Substitutions in a minibinder against an Anaerotignum stalk domain-containing protein

The target was a stalk domain-containing protein from Anaerotignum, possibly a single domain of it.

Target sequence: SDTTGSTTKLTVPMGENYLTAGETQVTPDAPAYTNAEGYTMLPVRAISTSLGIDNNNVLWDQATRTVTILYGDRIISMTAGSSVMYVNGSSIPTSSSVEIVNDRTFLPMRDLATALGVTDLTWDTDPTTGKTTTVYMNANR

Starting binder sequence: DEEEEELEVEYERAREVFEKISKIMSLEDLKELKEIIKDLFEREDKDREEGKEEVVEFLKKFGIEPGNSVPLLQILYGLVKIEIERREREEEQ

Predicted complex (target, then binder):
Amino acid sequence: SDTTGSTTKLTVPMGENYLTAGETQVTPDAPAYTNAEGYTMLPVRAISTSLGIDNNNVLWDQATRTVTILYGDRIISMTAGSSVMYVNGSSIPTSSSVEIVNDRTFLPMRDLATALGVTDLTWDTDPTTGKTTTVYMNANR
Amino acid sequence: DEEEEELEVEYERAREVFEKISKIMSLEDLKELKEIIKDLFEREDKDREEGKEEVVEFLKKFGIEPGNSVPLLQILYGLVKIEIERREREEEQ
Repeated sequence: SDTTGSTTKLTVPMGENYLTAGETQVTPDAPAYTNAEGYTMLPVRAISTSLGIDNNNVLWDQATRTVTILYGDRIISMTAGSSVMYVNGSSIPTSSSVEIVNDRTFLPMRDLATALGVTDLTWDTDPTTGKTTTVYMNANR
Repeated sequence: DEEEEELEVEYERAREVFEKISKIMSLEDLKELKEIIKDLFEREDKDREEGKEEVVEFLKKFGIEPGNSVPLLQILYGLVKIEIERREREEEQ
């Protein structure tokens, strides 16, 4: 089999114009943020491509405001404003609605990890505010 | 919400189309279909209807009517890509 044993470690500081994929610094289209409901929102395309998904496998449709992500054997679909996403046809409730900010799609960090099959999700918090300061994802592909 | 229901329905419809094409299309046919759908996604909005017609025309050669929704075709594209990869792995064994 063609199983890579390498681990892609993503480090996503909140509110910053960069994230780190391994030792490489990547500029996302828009920074991660905490939404009005208090959920940590991650940029869907930037995270997906940093985990090795080809940019052409993150498909956007303006008319329906739907993003479709093709990741191995996962077909992931979500619509802006919805609180439900789909993985291989199965509906999965999201913690907070899919949001569009600066023409980019955002999803709560746990829901994005679920969609992409990432089980190694951790984060740091500011002990004073309780807000997330940095998100970490490890994907073994 | 209506949009949420539409995605579930679009997946079911794409799955039905995919099951038909997987039974009758060769690996070469699947690769050609994949490229036609990819070309559709690369078109400007004004040319999108022509791209959809090309997908429909190709599938009609196999007696298949896919529907005209972009989310359906995005899902179908994904299903086709997965099947191509599956067949290629089997050929390499």

Every structure and outcome here is a computed prediction, not a laboratory measurement.

Engineered into the starting binder, L7R/Y11H/I75V was predicted to loosen binding greatly. In binder helix 1, L7 had rested against target S77, M78 and Y86, and Y11 against target N88 and G89. In helix 4, binder I75 had met the target's own I75. The candidate could not be placed reliably, perhaps because it lost nonpolar surface, though no single substitution could be blamed.

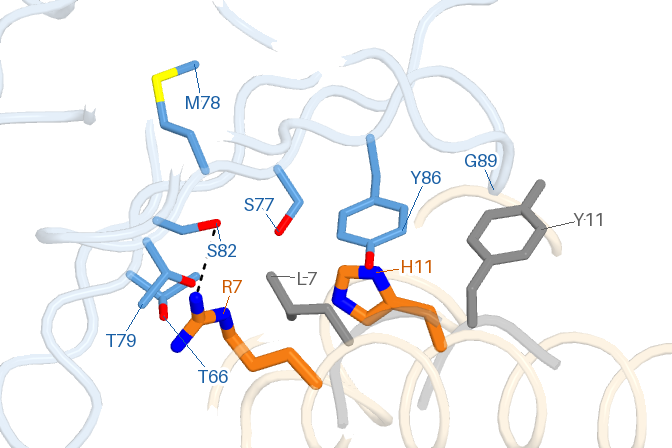
L7R and Y11H, with old side chains in gray, new ones in orange, and target residues including S77, M78, Y86 and G89 in blue. These views use one predicted model apiece and draw its polar contacts as dashes; the text follows the consensus of the predictions, so the two can differ.

Once E3D was introduced, the predicted interaction persisted essentially unaltered. Neither acidic side chain made lasting target contact from this binder loop, so shortening it probably mattered little. The starting design remained the running best.

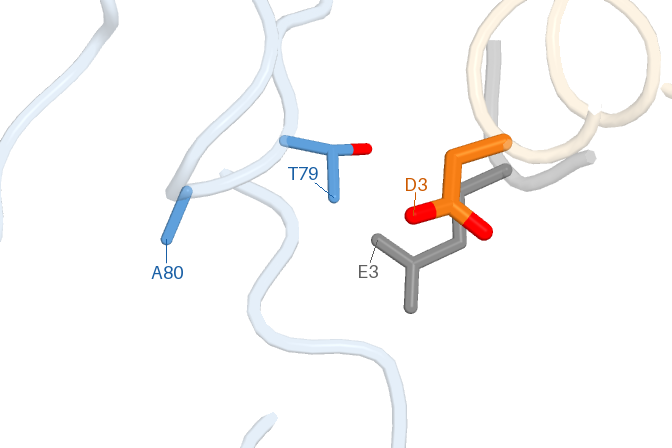
E3D, shown with target T79 and A80.

In comparison to the running best, the binder carrying E3R/Y11H/G78R showed a large loss of predicted affinity. Binder G78, in helix 4, had only grazed target L70 and I75, and arginine may have been too bulky there. With no dependable complex, this could not be separated from losing Y11 or reversing the charge at position 3.

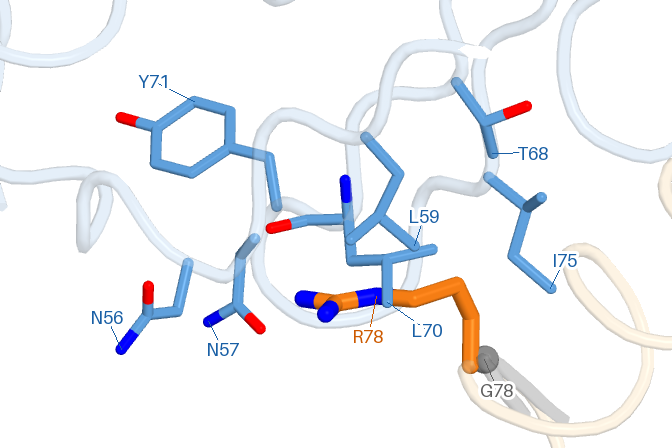
G78R overlaid on the earlier design's pose, with target L59, T68, L70 and I75.

The modeled complex suggested that E8Y, versus the running best, did not appreciably change binding. Tyrosine lay against target Y86 from helix 1, just as glutamate had. A hydrogen bond appeared between binder K81 and target N57, but brought no evident advantage, and the substitution was not kept.

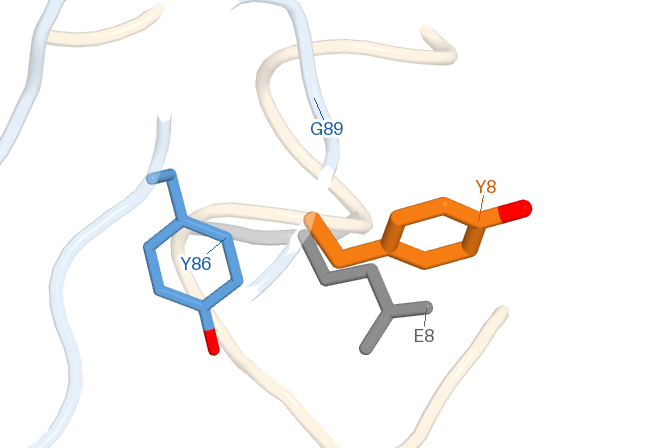
E8Y, shown with target Y86 and G89.

Grafting G78V onto the running best sharply loosened its predicted grip, leaving no trustworthy binding arrangement. Glycine has no side chain, so its light contact with target L70 and I75 probably reflected a close approach of helix 4, with no room for valine.

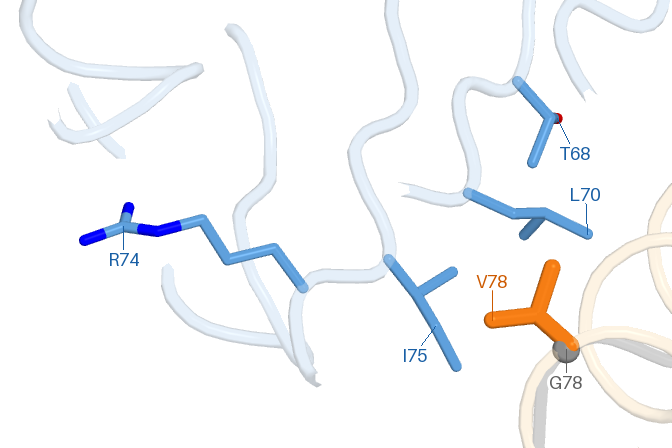
G78V overlaid on the earlier design's pose, with target T68, L70 and I75.

For Y11T, the affinity prediction was a steep decline from the running best, and the binder's position became uncertain. Tyrosine's broad ring had covered the target loop at N88 and G89, which the much shorter threonine probably could not do. Losing that cover could also have hurt both earlier candidates containing Y11H.

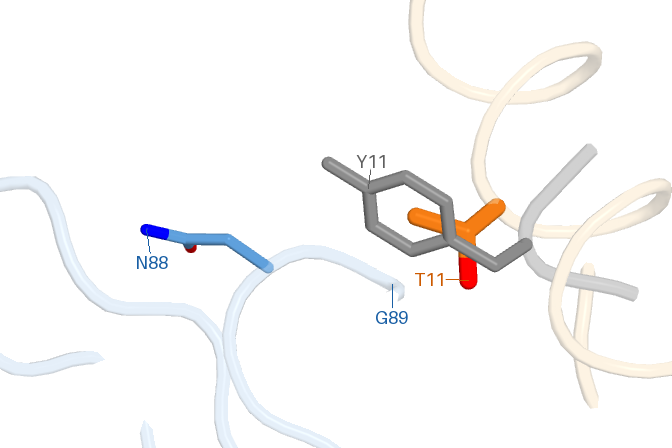
Y11T, shown with target N88 and G89.

Engineered into the running best, E4R preserved predicted binding and was not retained. In its binder loop, E4 had touched target S82 and V84 and hydrogen-bonded to S82 and the S83 backbone. Arginine kept only the bond from its own backbone to target Y86, suggesting that the side-chain contacts were dispensable.

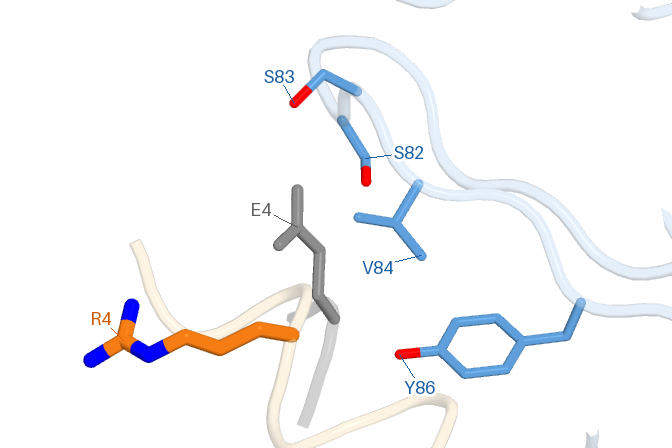
E4R, shown with target S82, S83, V84 and Y86.

Once E3R/V70P/G78T was introduced, the predicted interaction weakened drastically, and no reliable complex emerged. Binder V70 had leaned on target D61. Proline might have disturbed helix 4, and threonine, shaped much like valine, might have crowded position 78, but their effects were not isolated.

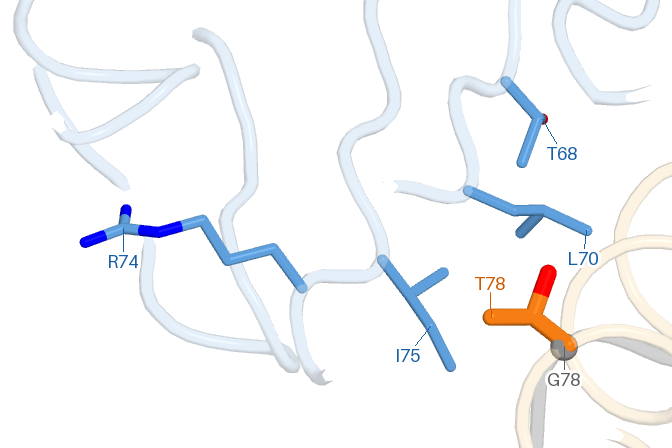
G78T overlaid on the earlier design's pose, with target T68, L70 and I75.

In comparison to the running best, the binder carrying Y11Q/I75T/G78W lost much of its predicted affinity and had no well-defined placement. It removed the ring over target N88 and G89, put a polar group against target I75, and replaced the close-lying glycine with the largest side chain. Any of these could have contributed.

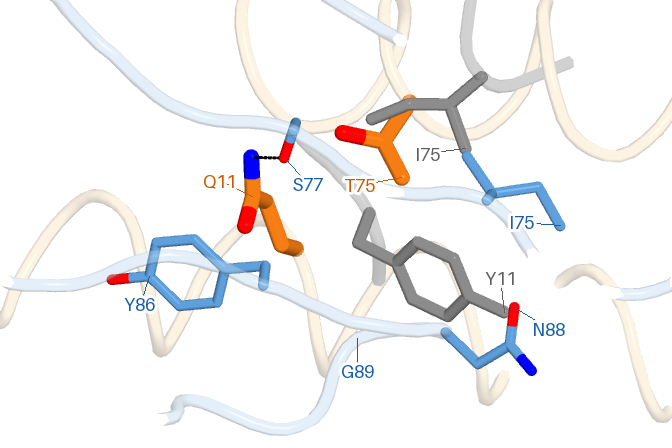
Y11Q and I75T, shown with target I75, S77, Y86, N88 and G89.

Modeling suggested that I82L, versus the running best, loosened binding severely, with no convincing complex remaining. Binder I82 had fitted against target D73 and I75 from helix 4. Leucine is equally large and similarly hydrophobic but branches farther from the backbone, so shape may have mattered. The contacts alone did not explain so large an effect.

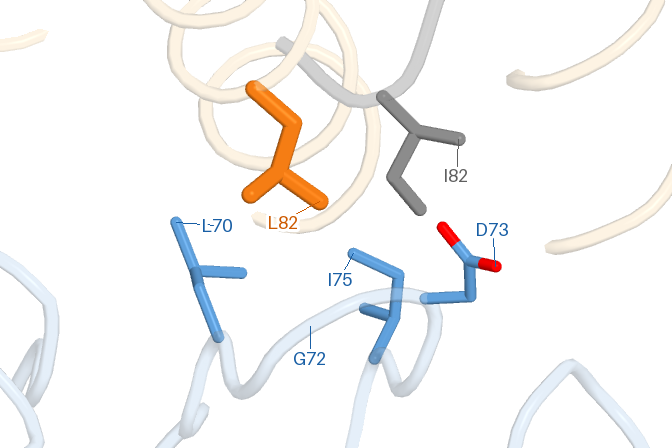
I82L, shown with target L70, G72, D73 and I75.

Grafting Y77K onto the running best greatly weakened its predicted grip and left its placement unresolved. The ring of binder Y77, in helix 4, had lain against target L70. A flexible, charged lysine was probably a poor cover for that nonpolar strand residue.

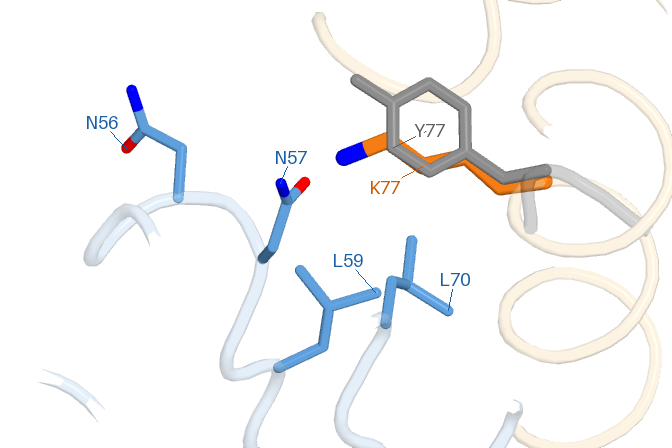
Y77K, shown with target N56, N57, L59 and L70.

For Y11H/V70R/L79M, predicted affinity fell far below that of the running best. The original binder residues had contacted target N88 and G89, D61, and I75, respectively. Although arginine could in principle pair with target D61, no reliable complex supported this. Losing Y11 was again a plausible cause, confounded by the other substitutions.

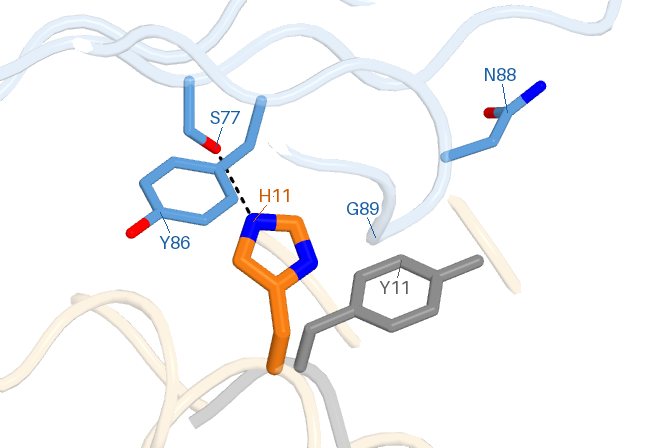
Y11H, shown with target S77, Y86, N88 and G89.

Engineered into the running best, V70G tightened predicted binding. Glycine only brushed target D61, and binder R48 lost its salt bridge to that residue. In exchange, binder R48 and Q74 gained hydrogen bonds to the backbone of target W60 and L59, respectively, and binder D45 met target Q62. Removing valine's bulk may have let the helices settle against this strand. This candidate became the running best.

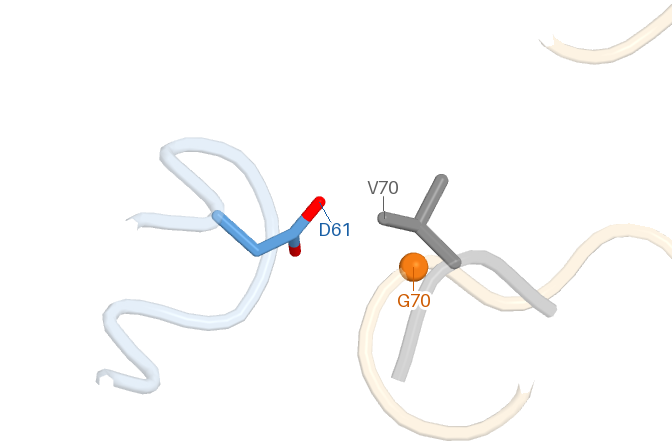
V70G, shown with target D61.

Once F41Y/I75V/L79I was introduced, the predicted interaction weakened considerably. Binder Y41, in helix 2, still met target L59 as phenylalanine had, but binder V75 and I79 scarcely reached target I75. A new salt bridge from binder K52 to target D61 and a hydrogen bond from binder E4 to target S83 did not compensate. Looser hydrophobic packing was a plausible cause, though no substitution was tested alone.

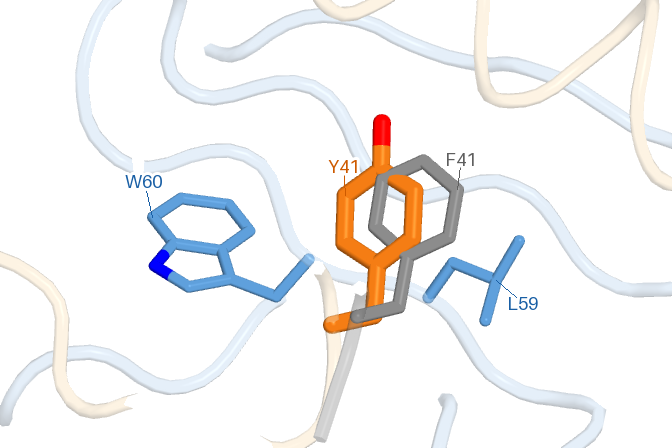
F41Y, shown with target L59 and W60.

In comparison to the running best, the binder carrying Q74I showed a large drop in predicted affinity. From helix 4, glutamine had hydrogen-bonded to target T68 and the backbone of target L59 and T66. Isoleucine still touched L59 and T68 but could not form those bonds, and binder P71 lost contact with target T66. This site apparently needed a polar side chain as well as packing.

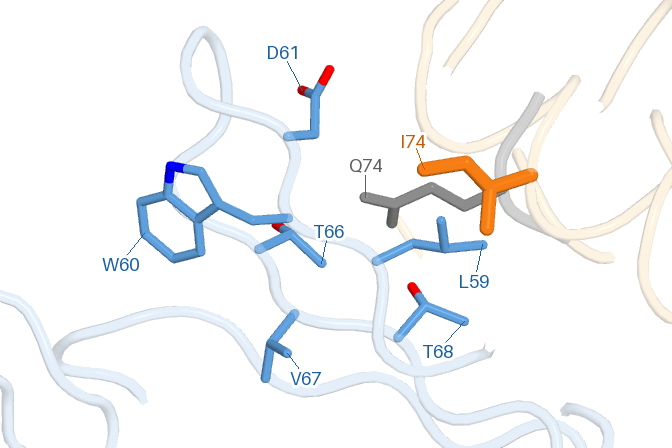
Q74I, shown with target L59, T66 and T68.

The modeled complex suggested that K38R/D45Y/E53K, versus the running best, tightened binding. In helix 2, binder R38 rested against target N56, which lysine had only skimmed. In helix 3, binder Y45 kept aspartate's contact with target Q62 and added packing and a hydrogen bond to target W60, while position 53 still made no lasting contact. Binder K81 also reached target N57. The longer reach of tyrosine and the broader tip of arginine may have helped, but neither was isolated. All three substitutions were carried forward.

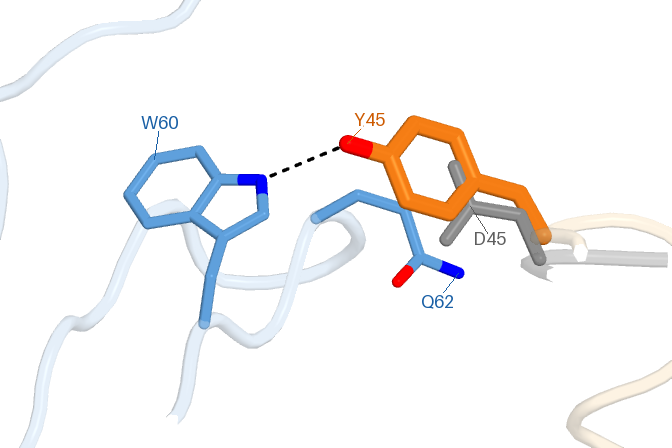
D45Y, shown with target W60 and Q62.

Grafting R48K/I75E/K81Y onto the running best markedly loosened its predicted grip, and no dependable complex remained. Binder R48, in helix 3, had hydrogen-bonded to target Q62 and the W60 backbone, an arrangement lysine might not reproduce. Glutamate brought a charge to the hydrophobic contact with target I75, and tyrosine replaced a flexible lysine lying along target N57 and L70. Their individual costs were unknown.

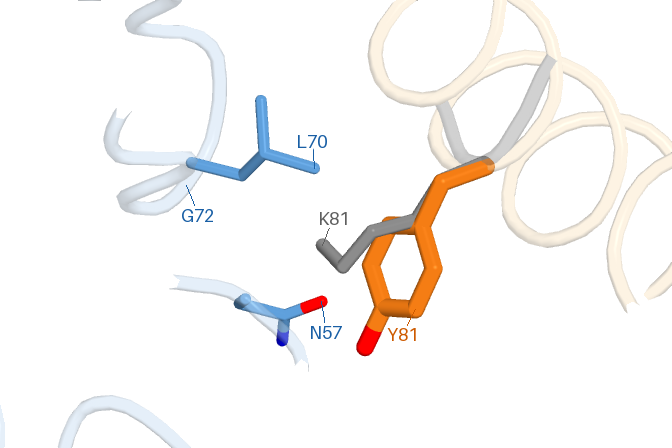
K81Y overlaid on the earlier design's pose, with target N57, L70 and G72.

The overall best design carried K38R/D45Y/E53K/V70G. It had a confidently modeled interface and was predicted to bind far better than the starting design.

Final binder sequence: DEEEEELEVEYERAREVFEKISKIMSLEDLKELKEIIRDLFEREYKDREEGKKEVVEFLKKFGIEPGNSGPLLQILYGLVKIEIERREREEEQ

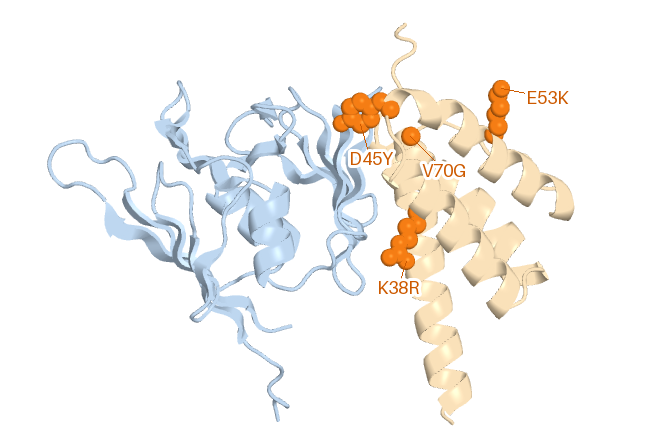
The whole final complex, with the target in pale blue, the binder in pale orange, and side chains that differ from the start as orange spheres.

For this target, the predictions favored a close-fitting helix 4, with binder Y77 covering target L59 and L70, hydrophobic binder I75, L79 and I82 around target I75, and binder Q74 hydrogen-bonding to target T68 and the nearby strand backbone. Glycine was preferred at binder positions 70 and 78. Helix 1 supplied L7 against target S77, M78 and Y86, and the Y11 ring over target N88 and G89. Binder R38, F41, Y45 and R48 extended the interface across target N56, L59, W60 and Q62, combining aromatic packing with hydrogen bonds.

The predictions most directly disfavored adding bulk at binder position 78, removing the ring at 11 or 77, making 74 nonpolar, and even exchanging isoleucine for leucine at 82. Smaller or polar residues at 75 also fared badly, though only in combinations. Binder positions 3, 4 and 8 tolerated the single substitutions tried, with no predicted gain.